# Designing a minibinder against a probable bacterial dihydroxyacetone kinase regulator

Target sequence: MQNVIPDERYSVADEAILGAFFKLLKEKKPDRITVSDITKTAGIARSTFYNHYQDIPSLISAVEDKTIHDVFSMMENFQPKNDRDICSSYFLTLCRYTMENPFLSGLLSTPHGNDLFEKMLTMLHHYVTETTSNSRPDRHTKEEVSYVITCAIGSTIGVLHKWSRDNFNLAPEVIADILSEVFLSGMLPLLS

Starting binder: MSRDRRLRDRLEGFFAVLFAVLHALFFTHFADRRYGGGDFRRFLRHARRFAERFVEELREEDRR

A model of the two together, with the target as the first chain:
Amino acid sequence: MQNVIPDERYSVADEAILGAFFKLLKEKKPDRITVSDITKTAGIARSTFYNHYQDIPSLISAVEDKTIHDVFSMMENFQPKNDRDICSSYFLTLCRYTMENPFLSGLLSTPHGNDLFEKMLTMLHHYVTETTSNSRPDRHTKEEVSYVITCAIGSTIGVLHKWSRDNFNLAPEVIADILSEVFLSGMLPLLS
Amino acid sequence: MSRDRRLRDRLEGFFAVLFAVLHALFFTHFADRRYGGGDFRRFLRHARRFAERFVEELREEDRR
Repeated sequence: MQNVIPDERYSVADEAILGAFFKLLKEKKPDRITVSDITKTAGIARSTFYNHYQDIPSLISAVEDKTIHDVFSMMENFQPKNDRDICSSYFLTLCRYTMENPFLSGLLSTPHGNDLFEKMLTMLHHYVTETTSNSRPDRHTKEEVSYVITCAIGSTIGVLHKWSRDNFNLAPEVIADILSEVFLSGMLPLLS
Repeated sequence: MSRDRRLRDRLEGFFAVLFAVLHALFFTHFADRRYGGGDFRRFLRHARRFAERFVEELREEDRR
């Protein structure tokens, strides 16, 4: 009789590999992390790593896919009850993810965190162009929406940049409350 | 682009896509109250597909 129970050894090994990868990101640049680094840190054989991933780029692909899956699954569970609750939940999730992701916190800690900001603006432009609000009735001009979105991105990145450089010296709830109030009191009324 | 920056650039691009799409979705939800649950799910699917395609483009660049 074949055993149809999921193999928990693979699940445990994946958690160990991923945990080791993020631990090493605190210590090394991504380009300098090796399979040997990961297997030693995770306490596994090299064959166990290769049973799950072909190489480091393949591991990164899996991390990217899992991150997209987890984030969008979280967003599917948003049930808007009121503006403050959704806003607080969104910014708290963002703050906790930032604090817990060593690569993202490292990017935000650089003296020139503007590179991430510029990349986000570029990607926003691509997203808006591809999804094209041109194909639906406009309540706001594209220009007005663009500036308000830029305020939202700029304030978020600026605050997260400072928070990261300050070694996350305030609780994520405090930072999320600050971002929520700026959005609710400042940016949201501009759209009403 | 040097080999020492390849994976860094890829991860930077990934987080830029993720944060831009999340902010756009979050902002669109608040900016246009015509989007109820069904409309929000349509935007969510578009955003997810956009993020997935762009990550694949980053992977193609990484393989070059």

Every structure and binding outcome here comes from computation rather than experiment.

## 1. R10→N and R34→V

Here's what R10→N and R34→V do to the starting binder: they sharply lower its predicted affinity. Binder R10, on the first helix, lies against target I60, hydrogen-bonds to S61 and forms a salt bridge with E64. Binder R34 sits near the like charges of target R136 and R139.

The mutant cannot be placed reliably on the target, so its contacts are unknown. Losing the salt bridge is a plausible cause, though the two changes cannot be separated. The starting design remains the template, the best design so far.

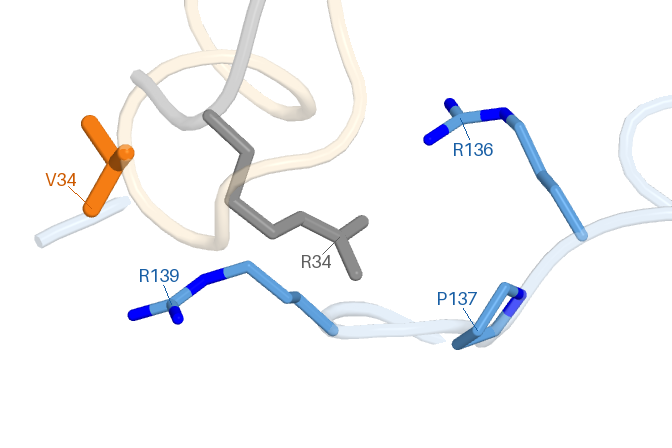
R34→V near target R136, P137 and R139, with the mutant laid onto the earlier pose (old side chain gray, new one orange, target residues blue). Dashes in these pictures mark polar contacts in a single prediction; a bond that most other predictions lack is treated as absent in the text.

## 2. R8→I and F14→I

With the template as the baseline, R8→I and F14→I lower predicted affinity. On the first helix, binder R8 touches target F103 but sits close to the positive K29. Isoleucine removes that clash of charges and meets target P30 instead of F103. Binder I14 keeps target E64 and I68 but loses T67, which the phenylalanine ring reached. Either smaller side chain could be responsible, and neither is kept.

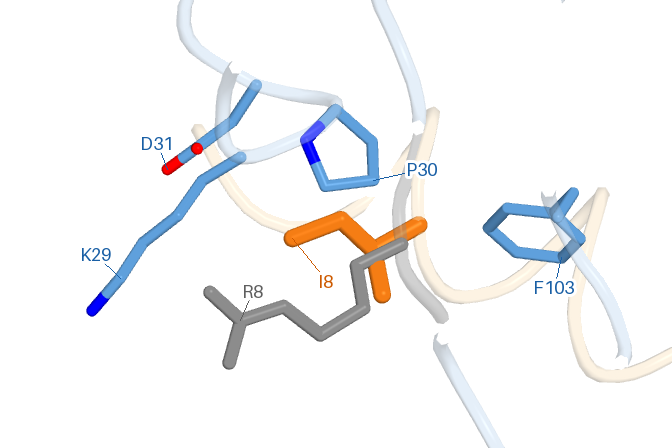
R8→I beside target K29, P30, D31 and F103.

## 3. R8→Y

With R8→Y, the modelled association with the target seems to improve. Tyrosine also removes the positive charge near target K29, but it keeps F103, adds P30 and L107, and gains a backbone hydrogen bond to D31. A broad, uncharged ring probably suits this largely nonpolar patch better than arginine does. This mutant becomes the template.

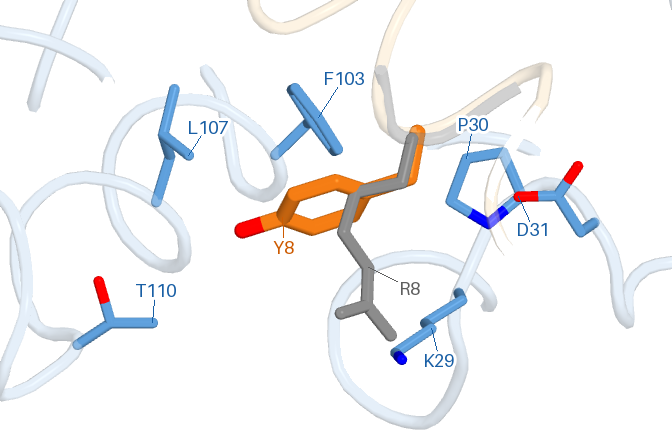
R8→Y among target K29, P30, D31, F103, L107 and T110.

## 4. R10→N and R53→M

For R10→N with R53→M, the predicted call is greatly reduced binding. Short, neutral N10 only grazes target E64 and gives up I60 and S61. On the binder's second helix, M53 finds no lasting partner where arginine paired with target E130. Binder R6 and L7 also lose their backbone hydrogen bonds to target D31.

Both mutants carrying N10 fare badly, which casts suspicion on that change, although neither isolates it. The template stands.

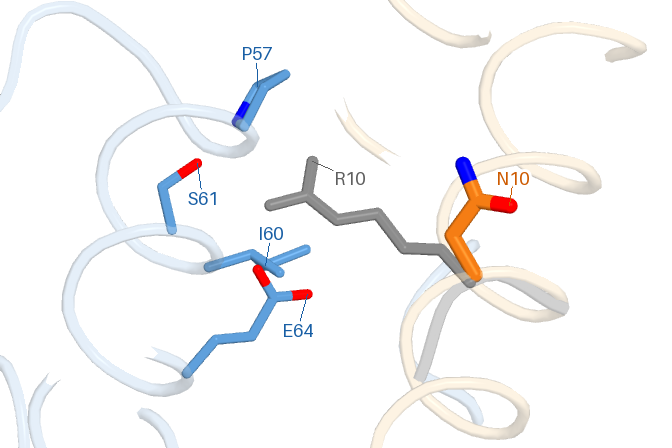
R10→N near target P57, I60, S61 and E64.

## 5. E12→M and A24→K

The E12→M and A24→K changes are predicted to hurt binding badly. Binder M12 stays against target L107 and K119 and adds L116. It escapes the like charge of target D115 but forfeits the salt bridge to K119. Further along the first helix, K24 puts a long, charged side chain against target Y127, where alanine sat. Next door, binder H23 loses its hydrogen bond to target T156.

The lost ion pair and crowding by the lysine are both possible causes. Both changes are dropped.

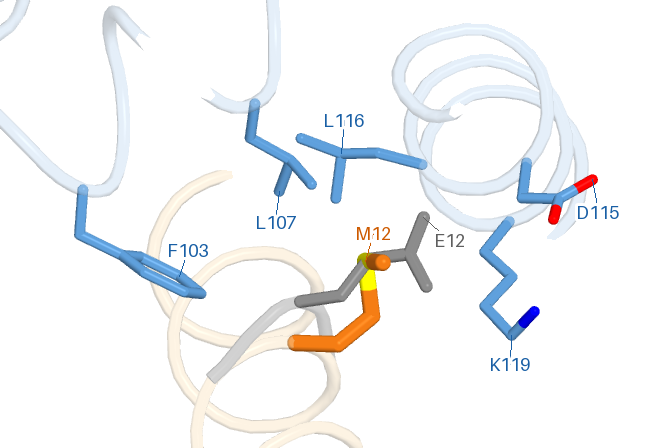
E12→M beside target F103, L107, D115, L116 and K119.

## 6. F26→L

With F26→L in place, the binder appears to match the template in predicted binding. Binder F26 occupies a hydrophobic pocket formed by target I86, C87, Y90, F91 and F183. Leucine lets go of I86 and C87 but holds the aromatic residues, which is apparently enough. With no clear gain, F26 stays.

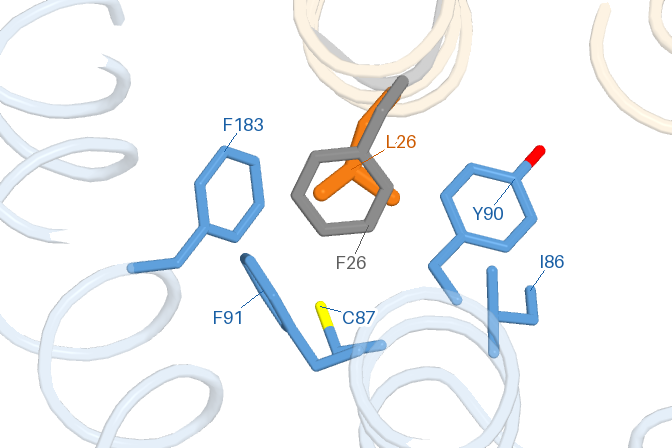
F26→L among target I86, C87, Y90, F91 and F183.

## 7. F14→Y

Here's what F14→Y does to this binder: it lowers predicted affinity steeply. The ring still rests on target E64, T67 and I68, and it even gains a hydrogen bond to the backbone of E64. Meanwhile, binder R10 loses target I60, and binder F27 loses target V148.

These contacts do not readily explain so large a drop. The hydroxyl may be costly to bury, or it may nudge the helix out of place. F14 is retained.

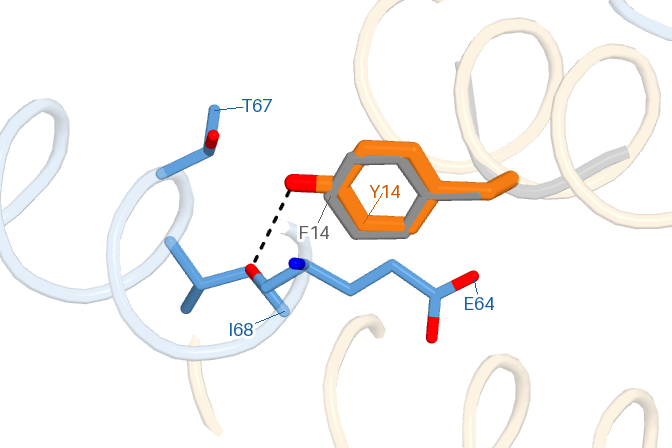
F14→Y against target E64, T67 and I68.

## 8. F19→L and Y35→R

Measured against the template, F19→L and Y35→R raise predicted affinity. Binder F19, midway along the first helix, touches target L94, L104 and M120, whereas leucine keeps only M120. Binder Y35 merely brushes target R136, and R35 has no consistent partner. Nearby, binder F15 picks up target L107.

The contacts offer no clear reason for the gain. A smaller residue at 19 might let the helix settle more comfortably, but neither change is tested alone. Both enter the template.

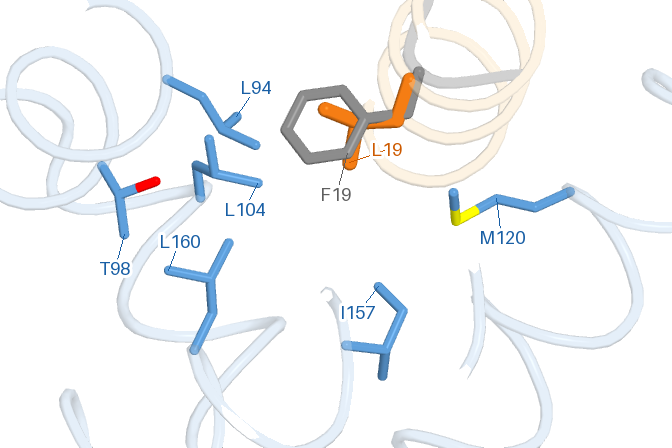
F19→L near target L94, T98, L104, M120, I157 and L160.

## 9. F15→L and L25→F

With F15→L and L25→F, the modelled association seems to hold. Binder F15 nestles among target Y97, F103, L104 and L107. Leucine keeps L107 and trades the rest for L108, H112 and L116, so one set of contacts may compensate for the other. Binder position 25 only skims target Y127 with either side chain. The template is unchanged.

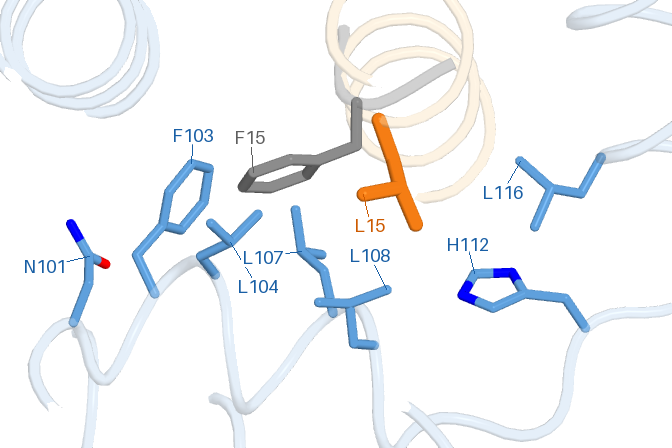
F15→L among target N101, F103, L104, L107, L108, H112 and L116.

## 10. R10→K

The prediction for R10→K is much weaker binding. Lysine preserves the positive charge, the contact with target I60 and the hydrogen bond to S61, but it loses the salt bridge to E64. Binder R6 also loses its backbone hydrogen bond to target D31, and binder Y8 slips off target P30.

This single change shows that charge alone is insufficient in the model. Arginine's longer reach and forked guanidinium group probably let it engage S61 and E64 together, which asparagine also fails to do. R10 stays.

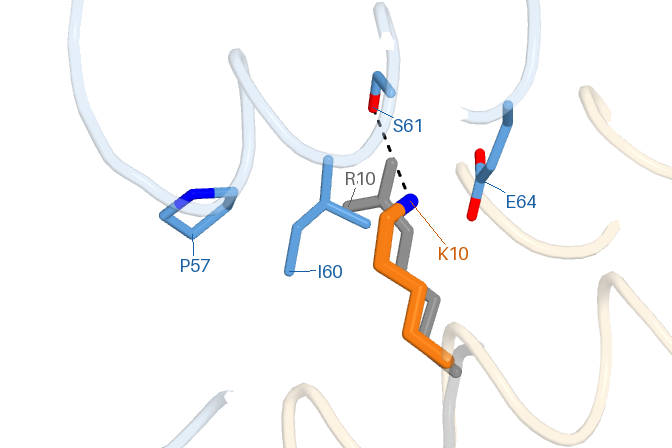
R10→K near target P57, I60, S61 and E64.

## 11. F15→Y and F54→W

The F15→Y and F54→W changes are predicted to help binding. Binder Y15 keeps its ring against target Y97, F103 and L104, loses L107, and adds hydrogen bonds to Y97 and N101. On the second helix, W54 covers the same target residues as phenylalanine, M123 and H126, with a larger ring.

Polar partners at the edge of a hydrophobic pocket make the new hydroxyl an attractive explanation, but the tryptophan may contribute too. Both changes are carried forward.

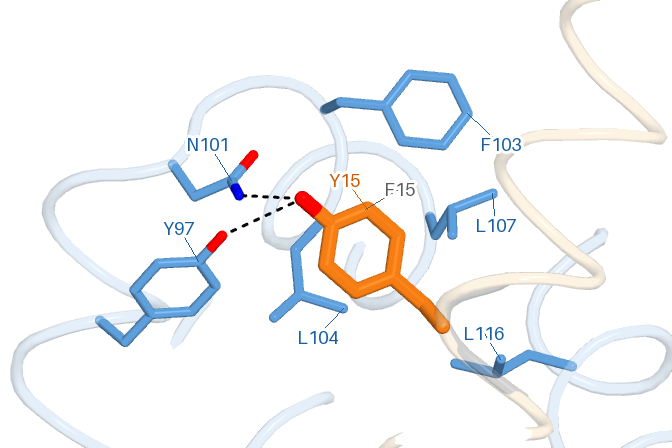
F15→Y among target Y97, N101, F103, L104, L107 and L116.

## 12. F14→Y and L22→F

With F14→Y and L22→F in place, the binder appears to underperform the template in predicted binding. Binder Y14 again hydrogen-bonds to the backbone of target E64. Binder F22 keeps target M75 and Y90 but exchanges V71 for L94, and binder E12 loses its contacts with target D115 and L116.

Since Y14 is unfavorable alone on an earlier template, it is the likelier culprit, and the effect of F22 remains unresolved. Neither is adopted.

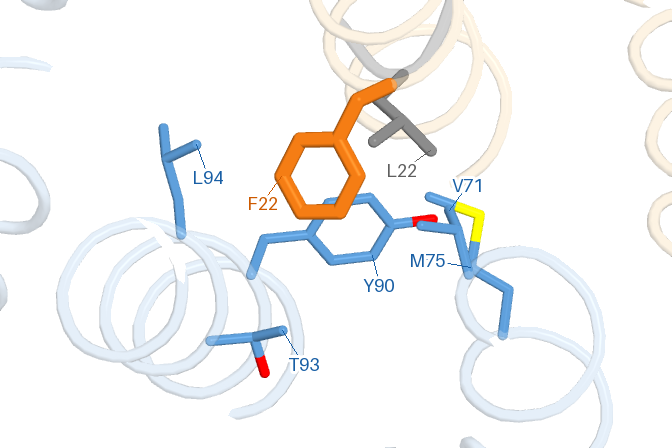
L22→F beside target V71, M75, Y90, T93 and L94.

## 13. H23→S and F26→L

Here's what H23→S and F26→L do to this binder: they reduce predicted affinity. Binder H23 bridges target Y90 and T156 through hydrogen bonds while resting on A152, I153 and T156. Serine keeps Y90 and I153 but loses A152 and T156. Binder L26 holds most of its pocket, giving up target I86.

Because F26→L is about neutral on an earlier template, the serine probably accounts for the loss, being too short to span the site. The template keeps H23 and F26.

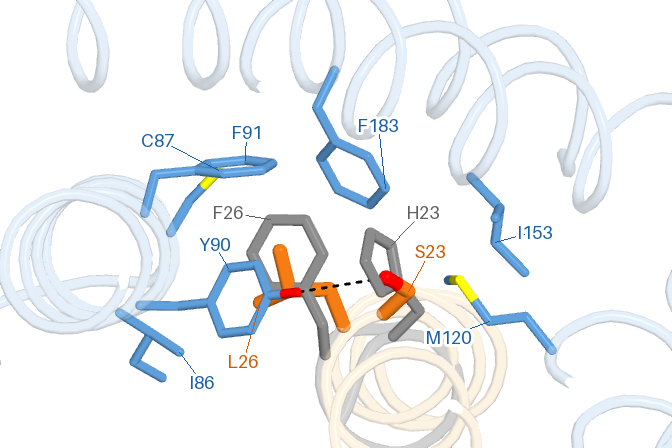
H23→S and F26→L among target I86, C87, Y90, F91, M120, I153 and F183.

## 14. D4→E

Relative to the template, D4→E keeps predicted affinity about at baseline. Binder D4, in the N-terminal loop, makes only glancing contact with target K29 and D31. The longer glutamate forms a salt bridge with target R32, but an ion pair on an exposed, probably mobile loop may be worth little. D4 is retained.

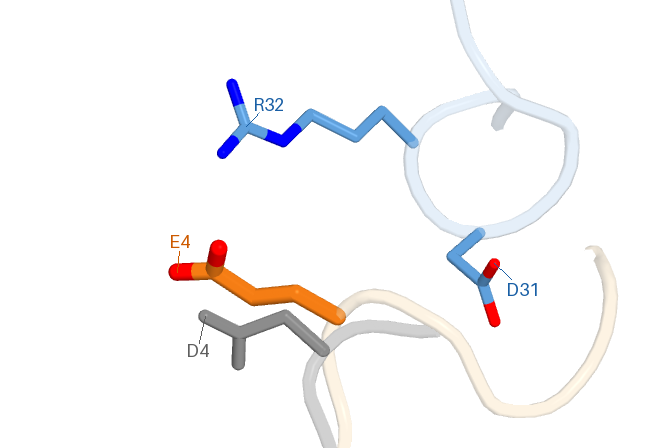
D4→E near target D31 and R32.

## 15. F50→M

With F50→M, the modelled association seems to deteriorate. Binder F50, on the second helix, spreads across target H126, Y127 and E130. Methionine keeps only Y127, and binder V21 loses its own contact with that tyrosine. A flat, rigid ring probably covers this surface better than a narrow, flexible chain. F50 stays.

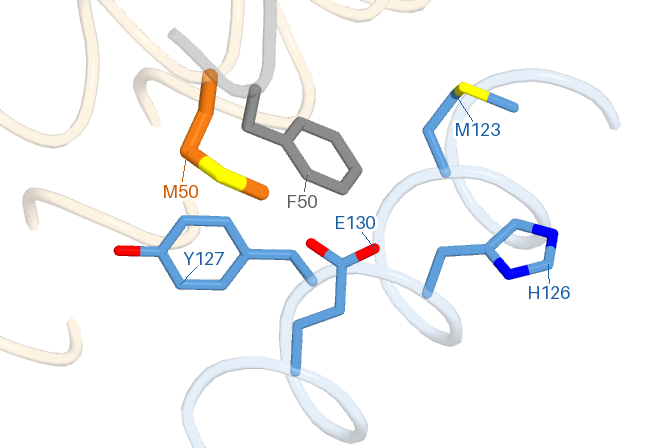
F50→M against target M123, H126, Y127 and E130.

## The best design

The best design is the mutant from trial 11, which carries R8→Y, F15→Y, F19→L, Y35→R and F54→W. It has a confidently modelled interface and is predicted to bind far better than the starting design.

Final binder: MSRDRRLYDRLEGFYAVLLAVLHALFFTHFADRRRGGGDFRRFLRHARRFAERWVEELREEDRR

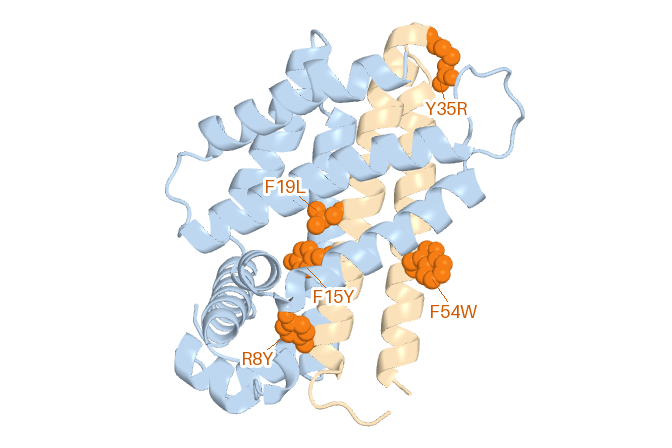
The whole final complex, with the target pale blue, the binder pale orange and the side chains that differ from the start as orange spheres.

## What this target wants from a binder

The predictions favor a first helix that presents a long hydrophobic face, with well-placed polar groups along it. The clearest preferences are arginine at binder position 10, engaging target S61 and E64, and phenylalanine at 14, against target T67 and I68. Tyrosine at 8 suits target P30, F103 and L107. Histidine at 23 appears useful for bridging target Y90 and T156, and position 26 accepts phenylalanine or leucine. On the second helix, phenylalanine at 50 is favored over target H126 and Y127.

Binder Y15, L19, R35 and W54 belong to favorable pairs, so their individual worth is uncertain. The salt bridges from binder E12 to target K119 and from binder R53 to target E130 look worth keeping, though neither is tested alone.

The predictions argue against lysine and probably asparagine at binder position 10, tyrosine at 14, methionine at 50, and probably serine at 23. They also caution against counting on a new polar contact, since the hydrogen bond from Y14 comes with weaker predicted binding and the salt bridge from E4 brings no clear gain.